# Editing a minibinder against aspartate-semialdehyde dehydrogenase

A phenylalanine sits in a loop at the very end of the target chain, and side chains from two helices of the starting binder gather around its ring. The target is aspartate-semialdehyde dehydrogenase from Alphaproteobacteria, possibly just one domain of it, and the binder is a helical protein of 65 residues.

Target sequence: MIQLWRLMAVAAALAIAGCDSGDVPNPADKRAPESQSAPLSDNAVELRADGVAAASESFYFAAGQTEVEAALVKALGPVQRSGENPECGAGPITFTDFAGGLTAHFQEGRLVGWNWHAPRDGDAASKGVIRLPGAVQVGTARSEVEAARGFAKVEASTLGEEFALGPKIGGFIAGDKVEMLYAGTQCFFR

Starting binder: MTAEELLRKFDIHRKNPEQFEEYAQAFTEEDKARARREWQRFQQDFADDEDGRKLLRILREALAQ

Structure prediction before any mutation:
Amino acid sequence: MIQLWRLMAVAAALAIAGCDSGDVPNPADKRAPESQSAPLSDNAVELRADGVAAASESFYFAAGQTEVEAALVKALGPVQRSGENPECGAGPITFTDFAGGLTAHFQEGRLVGWNWHAPRDGDAASKGVIRLPGAVQVGTARSEVEAARGFAKVEASTLGEEFALGPKIGGFIAGDKVEMLYAGTQCFFR
Amino acid sequence: MTAEELLRKFDIHRKNPEQFEEYAQAFTEEDKARARREWQRFQQDFADDEDGRKLLRILREALAQ
Repeated sequence: MIQLWRLMAVAAALAIAGCDSGDVPNPADKRAPESQSAPLSDNAVELRADGVAAASESFYFAAGQTEVEAALVKALGPVQRSGENPECGAGPITFTDFAGGLTAHFQEGRLVGWNWHAPRDGDAASKGVIRLPGAVQVGTARSEVEAARGFAKVEASTLGEEFALGPKIGGFIAGDKVEMLYAGTQCFFR
Repeated sequence: MTAEELLRKFDIHRKNPEQFEEYAQAFTEEDKARARREWQRFQQDFADDEDGRKLLRILREALAQ
């Protein structure tokens, strides 16, 4: 009786030690190769299919607006403009514009989307860098984005020359380059 | 036409909705597409007063086809 019980306990301990620590991916290890090739500085924003990273902090969609805005202000500088859009096609939304052409969208105090546009006349200079993981950015040439992994043309878009970049990121080409990238909830007039 | 140019046309025509309506009827498909993807920006700039809201209704009708 005691001998069989001891053998079962030893087998369980060996399984725990061998499998969980060695073969189960460390969440940081699994994320590090895919989501981050270098640490973010205090003056950097990385725009992601499922959220944003800013000033060394990472946020998924549904993250709290106060924390997201504080990190974006730290990375990019003061809020340029904010307000409400009760008539957004995706339901009432609040928005916050940052230097560098970034807009964050919030619903019920939670991050629901972002868009990033090419520089416009009168835009404030950003103190930080905005980028995506990988090679496609605002300003990327048409030939480069059309060759990117996950690129697919959105046929018959009423928004102009629209493309998908994988399942969750979209964008627009204008002037032979990427003019805008977006993810999550938007207020486009479709 | 750029989004900045469209916003300027709104501002110039704020007191002249009939003239803006004629202008909106001449938009190219490229102009409409740009206005559609920039729609929130137009809402933000022109929703604060009745004249601006009238121009937004005119633009909305033109974009809906």

All structures and binding outcomes here are computed predictions, not measurements.

That phenylalanine is the target's Phe189, and the binder meets it with Arg36 and Trp39 from helix 3 and Arg60, Leu63 and Ala64 from helix 4. Helix 3 also runs past the target's Leu159, Phe172 and Phe95, among charged neighbors such as Arg81, Arg120 and Glu179. Each candidate is compared with the working design, the best one so far.

## A33V

What happens when the binder's Ala33, in helix 3, becomes a branched valine? The candidate is expected to be a weaker binder. Both side chains rest against the target's Leu159, but nearby the binder's Arg36 loses its hydrogen bond to the target's Thr158 backbone, and its Arg34 loses a salt bridge to Glu179. The extra bulk may shift the helix, at a cost that new contacts farther along do not repay. Alanine stays.

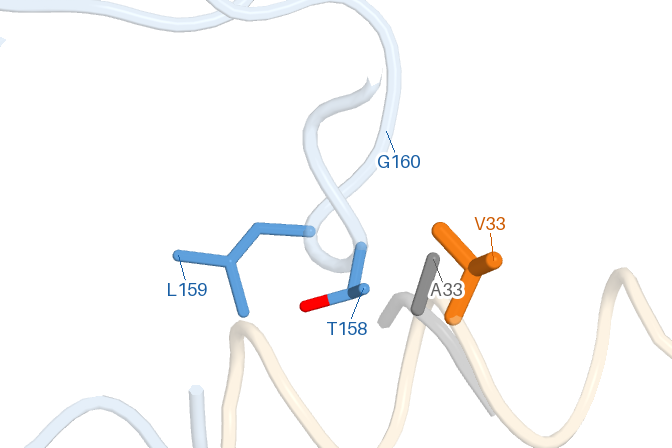
A33V beside the target's Thr158, Leu159 and Gly160, with the old side chain in gray, the new one in orange and target residues in blue. These views use one predicted model apiece and draw its polar contacts as dashes; only those that persist from model to model count as bonds in the text.

## L63I

Does it matter whether the binder carries leucine or isoleucine at position 63 in helix 4? The swap is predicted to be tolerated, with no clear gain. Both pack against the target's Phe189, which suggests that the ring accepts either hydrophobic shape. The working design keeps leucine.

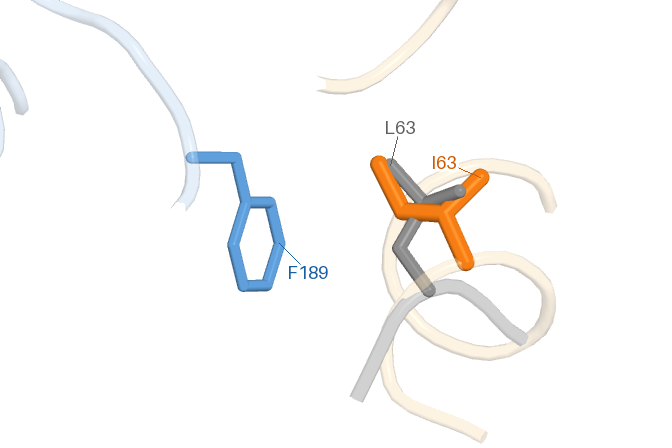
L63I with the target's Phe189.

## A64Y

And if the binder's neighboring Ala64 becomes tyrosine? The prediction is essentially unchanged. Alanine already touches the target's Phe189, and the much larger ring finds no additional partner. The edit is not kept.

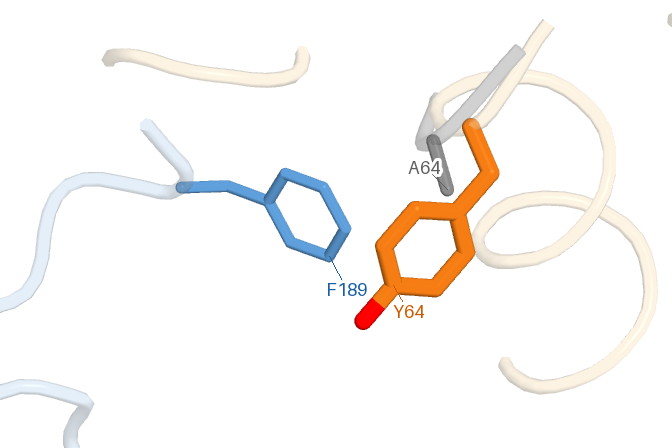
A64Y with the target's Phe189.

## D45E

What does one more methylene do for the binder's Asp45 in helix 3? The candidate comes out level in the prediction. Glutamate forms the same salt bridge with the target's Arg81, whose long, flexible side chain can presumably meet either acid. Aspartate remains.

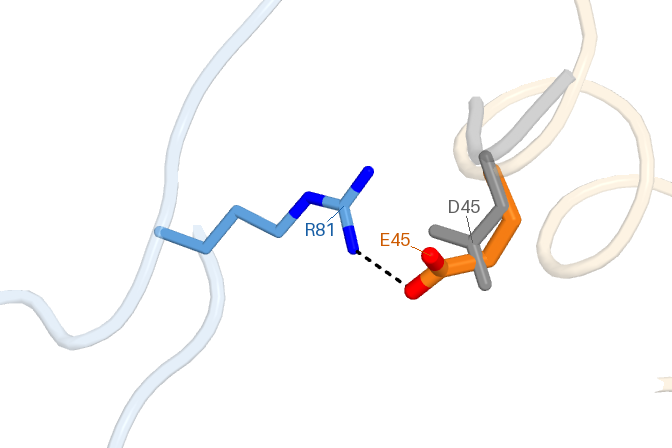
D45E with the target's Arg81.

## R34Q

How does the complex respond when the binder's Arg34, in helix 3, becomes a neutral glutamine? The edit is predicted to be tolerated, without benefit. The salt bridge to the target's Glu179 disappears and glutamine only grazes that residue, so this ion pair seems to contribute little. The working design is unchanged.

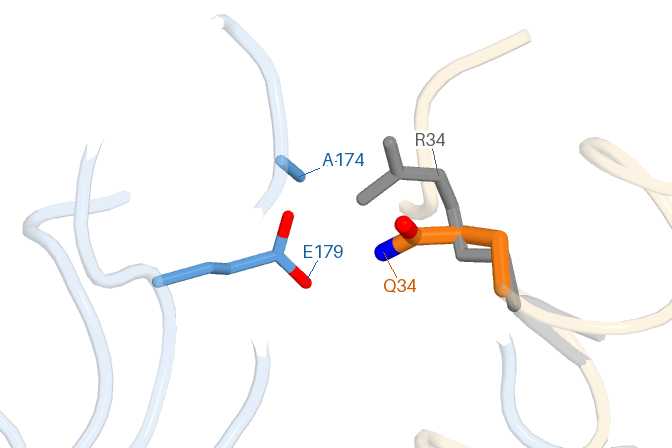
R34Q near the target's Ala174 and Glu179.

## Q44S

What about shortening the binder's Gln44, in helix 3, to serine? There is neither a predicted gain nor a predicted loss. Glutamine lies against the target's Arg81 and Phe95, both in strands, while serine reaches only Phe95. The packing against Arg81 appears dispensable, but the edit is not adopted.

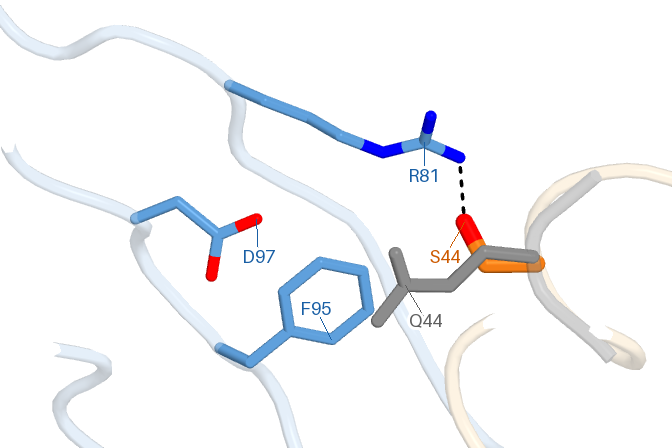
Q44S with the target's Arg81, Phe95 and Asp97.

## R37D

What follows from reversing the charge of the binder's Arg37 in helix 3? The result is a large predicted loss. Arginine donates a hydrogen bond to the target's Leu159 backbone, packs against Leu159, Phe172 and Phe188, and pairs with Glu179. With aspartate, the binder cannot be placed reliably, so its new contacts are unknown. A short acid would plausibly fail to span this site and be repelled by Glu179. Arginine stays.

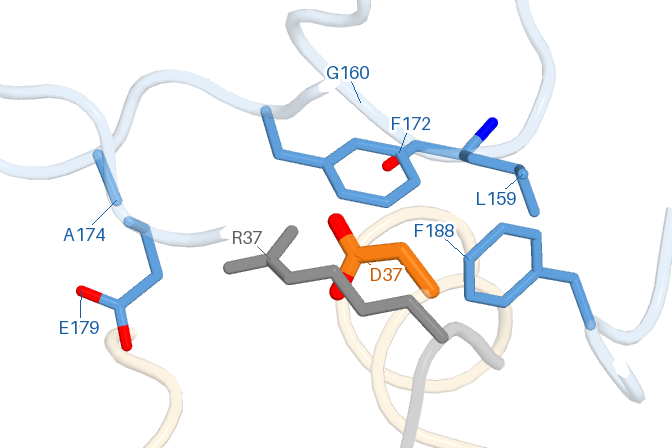
R37D among the target's Leu159, Gly160, Phe172, Ala174, Glu179 and Phe188.

## A3V

Over in helix 1, what does valine do in place of the binder's Ala3? This candidate comes out ahead in the prediction. Alanine has no consistent contact with the target, and valine merely brushes the target's Arg120. Elsewhere, the binder's Glu38 is no longer close to the like-charged Glu179, but its Arg41 now approaches the target's Arg81. These mixed changes do not explain the result. A3V joins the working design.

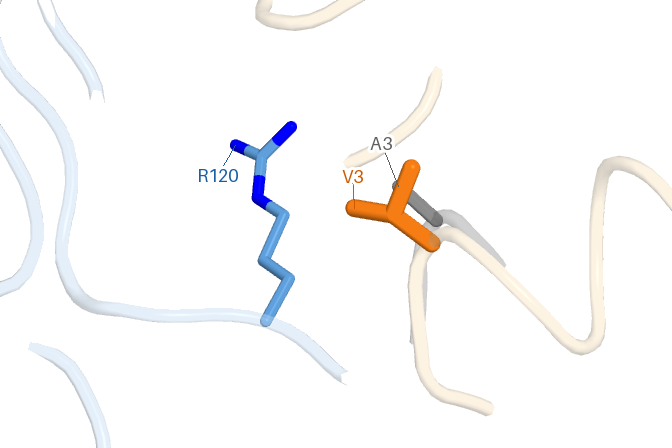
A3V near the target's Arg120.

## E4D

What if the binder's Glu4, next along helix 1, is shortened to aspartate? The prediction barely moves. Glutamate packs against the target's Arg120, whereas aspartate lies against Asp121 and hydrogen bonds to its backbone. That also brings two negative charges together, perhaps canceling any benefit. The edit is set aside.

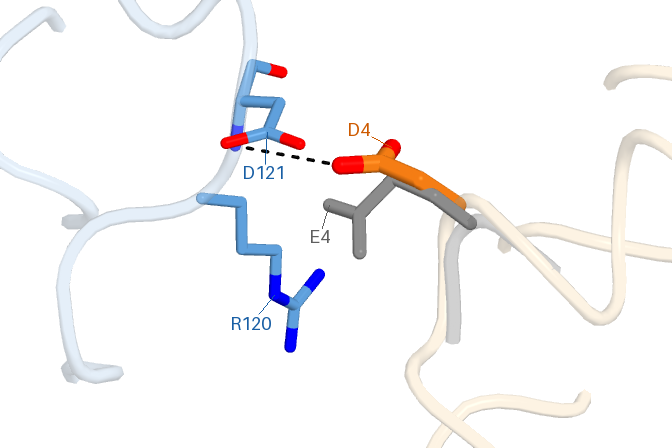
E4D with the target's Arg120 and Asp121.

## R37Y

How does an aromatic tyrosine fare in place of the binder's Arg37? It is predicted to destabilize the complex severely. The ring packs against the target's Leu159, Phe172 and Met180, but the hydrogen bond to the Leu159 backbone is gone. The binder's Gln40 also loses hold of the target's Asn85 and Phe95. Hydrophobic packing alone seems a poor substitute for arginine's charged, hydrogen-bonding tip, and arginine is retained.

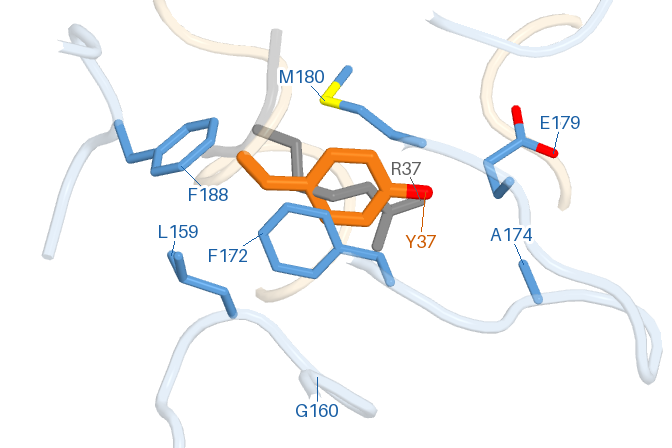
R37Y among the target's Leu159, Gly160, Phe172, Ala174, Glu179, Met180 and Phe188.

## Q44R

What does a positive charge do at the binder's position 44? The arginine candidate is expected to be a stronger binder. In the working design, glutamine packs on the target's Phe95 and hydrogen bonds to the Glu84 backbone. Arginine gives up that bond, keeps Phe95 and forms a salt bridge with Asp97, while its own backbone hydrogen bonds to the target's Arg81.

The new pairings probably outweigh both the like charge of Arg81 and the loss of the contacts between the binder's Gln40 and the target's Asn85. Q44R is carried forward alongside A3V.

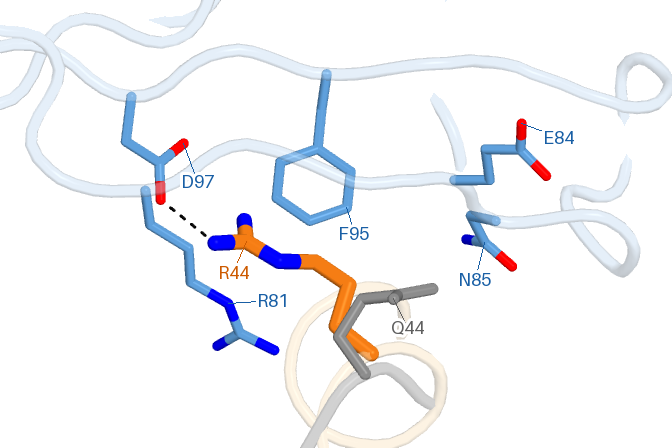
Q44R with the target's Arg81, Glu84, Asn85, Phe95 and Asp97.

## R44E

The target offers both Arg81 and Asp97 here, so what happens if the binder's new Arg44 becomes glutamate? The candidate comes out behind in the prediction. Glutamate still packs on Phe95 and forms a salt bridge with Arg81, but it faces a like charge at Asp97. Asp97 seems the more useful partner, perhaps because the binder's Asp45 already pairs with Arg81 in the starting complex. Arg44 stays.

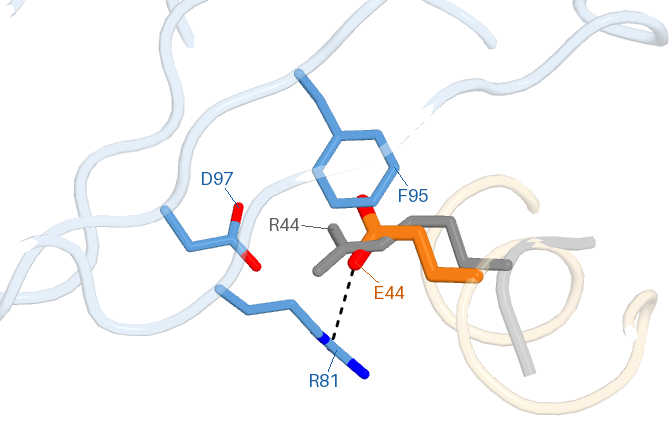
R44E with the target's Arg81, Phe95 and Asp97.

## E4Y

Back in helix 1, what comes of replacing the binder's Glu4 with tyrosine? The edit is predicted to be advantageous. Glutamate packs against the target's Arg120, yet tyrosine makes no lasting contact with the target. The binder's Gln40 does regain its hydrogen bond to the target's Asn85, so the effect may be indirect, though the contacts leave the cause unclear. E4Y enters the working design.

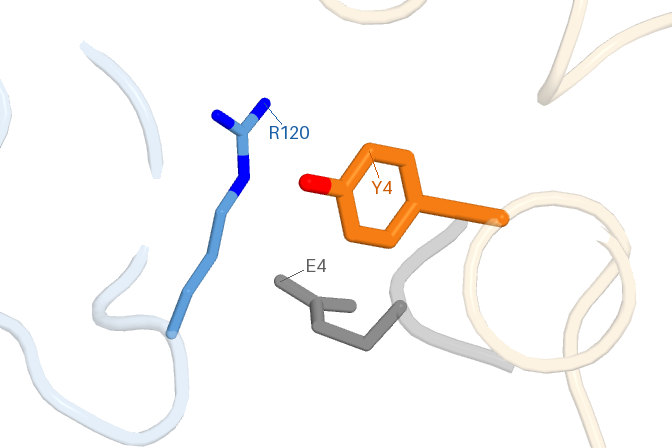
E4Y near the target's Arg120.

## R37K

How does lysine, with the same charge, compare with the binder's Arg37? It is a predicted loss. Lysine keeps the salt bridge to the target's Glu179, packs on Phe172 and reaches Met180, but misses Phe188 and the hydrogen bond to the Leu159 backbone. The binder's Glu38 also loses its salt bridge to the target's Arg120.

Taken with aspartate and tyrosine, this suggests that the site wants the reach, charge and hydrogen bonding that arginine supplies together. Arginine is kept.

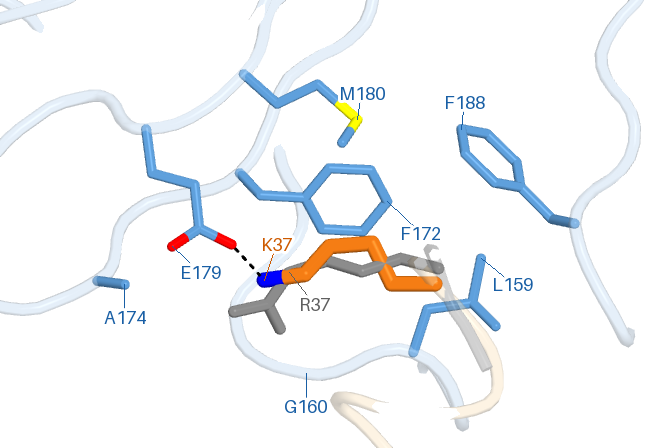
R37K among the target's Leu159, Gly160, Phe172, Ala174, Glu179, Met180 and Phe188.

## R41F

The binder's Arg41, in helix 3, lies against the like-charged Arg120 of the target, so what does phenylalanine do there? The candidate finishes about even in the prediction. The ring removes the charge conflict and packs against His117 as well as Arg120, but the binder's Gln40 loses its hydrogen bond to the target's Asn85. These effects may offset each other, and the edit is left out.

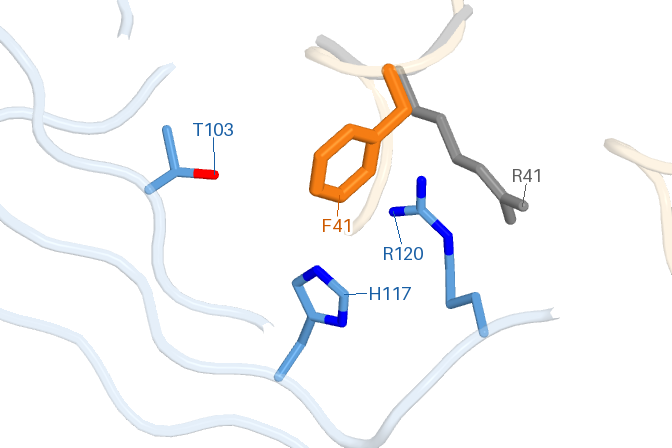
R41F with the target's Thr103, His117 and Arg120.

## R60P

What happens with proline in place of the binder's Arg60 in helix 4? The edit is predicted to be highly damaging. Both residues pack against the target's Phe189, and although the bond from the binder's Gln40 to the target's Asn85 is lost, R41F loses it with no predicted penalty. The likelier cause lies within the binder: proline has no backbone amide hydrogen and can distort the helix. Arg60 remains.

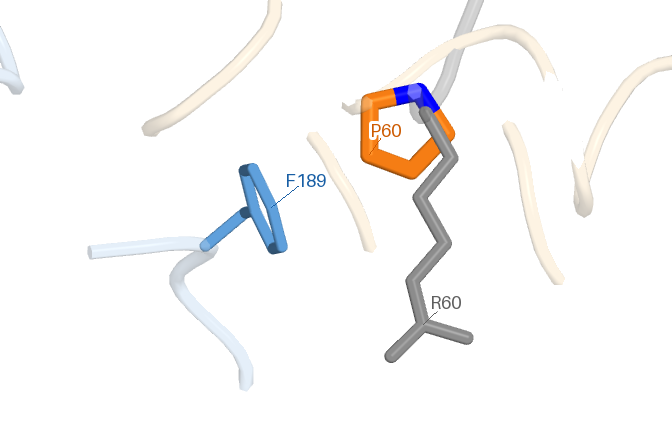
R60P with the target's Phe189.

## A47S

What does a hydroxyl add at the binder's Ala47, in the loop after helix 3? Serine is predicted to be tolerated and no more. Neither residue keeps up a contact with the target, so the hydroxyl has no evident partner there. Alanine stays.

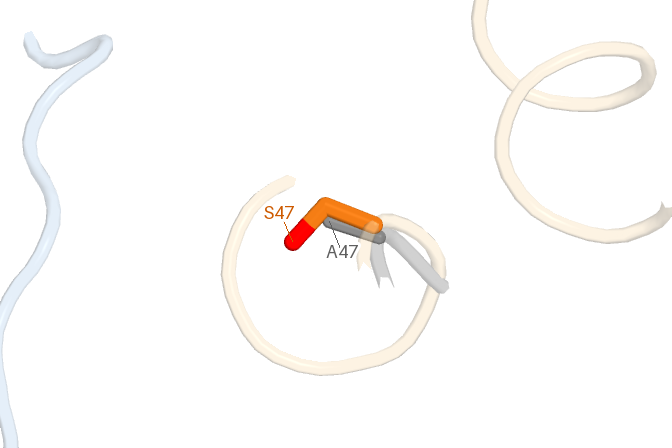
A47S, with no target residue close enough to be drawn.

## A3V/E4Y/Q44R

The best design carries A3V/E4Y/Q44R. It is expected to be a much stronger binder than the starting design, and its interface is predicted with confidence.

Final binder: MTVYELLRKFDIHRKNPEQFEEYAQAFTEEDKARARREWQRFQRDFADDEDGRKLLRILREALAQ

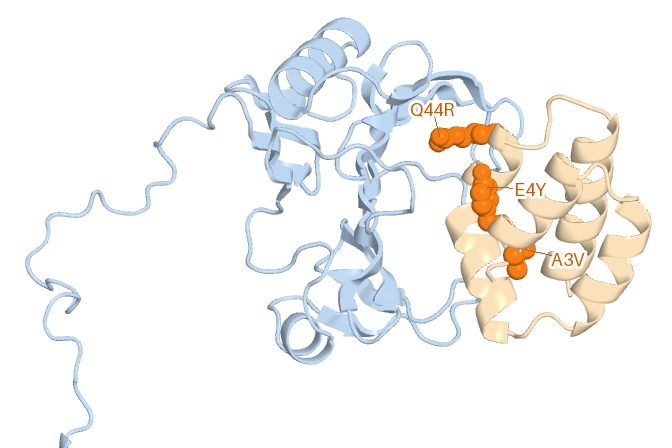
The whole final complex, with the target in pale blue, the binder in pale orange and the side chains that differ from the start as orange spheres.

So what does this target want from a binder? The predictions favor an interface carried by helix 3, with arginine at binder position 37 to reach the target's Leu159 backbone, Glu179, Phe172 and Phe188. They also favor arginine at position 44, lying on the target's Phe95 and pairing with Asp97. Alanine suits position 33, and either acid at position 45 can meet the target's Arg81.

In the modelled complex, the binder's Arg36, Trp39, Arg60 and Leu63 surround the target's Phe189, with isoleucine acceptable at 63. Its Gln40 and Gln43 hydrogen bond to the target's Asn85, and its Glu38 pairs with Arg120, although positions 36, 38, 39, 40 and 43 are untested. Valine at 3 and tyrosine at 4 are favored for reasons the contacts do not reveal, while positions 34, 41, 47 and 64 accept the substitutions tried.

The predictions argue against valine at binder position 33, glutamate in place of arginine at 44 and lysine at 37, and most strongly against aspartate or tyrosine at 37 and proline at 60.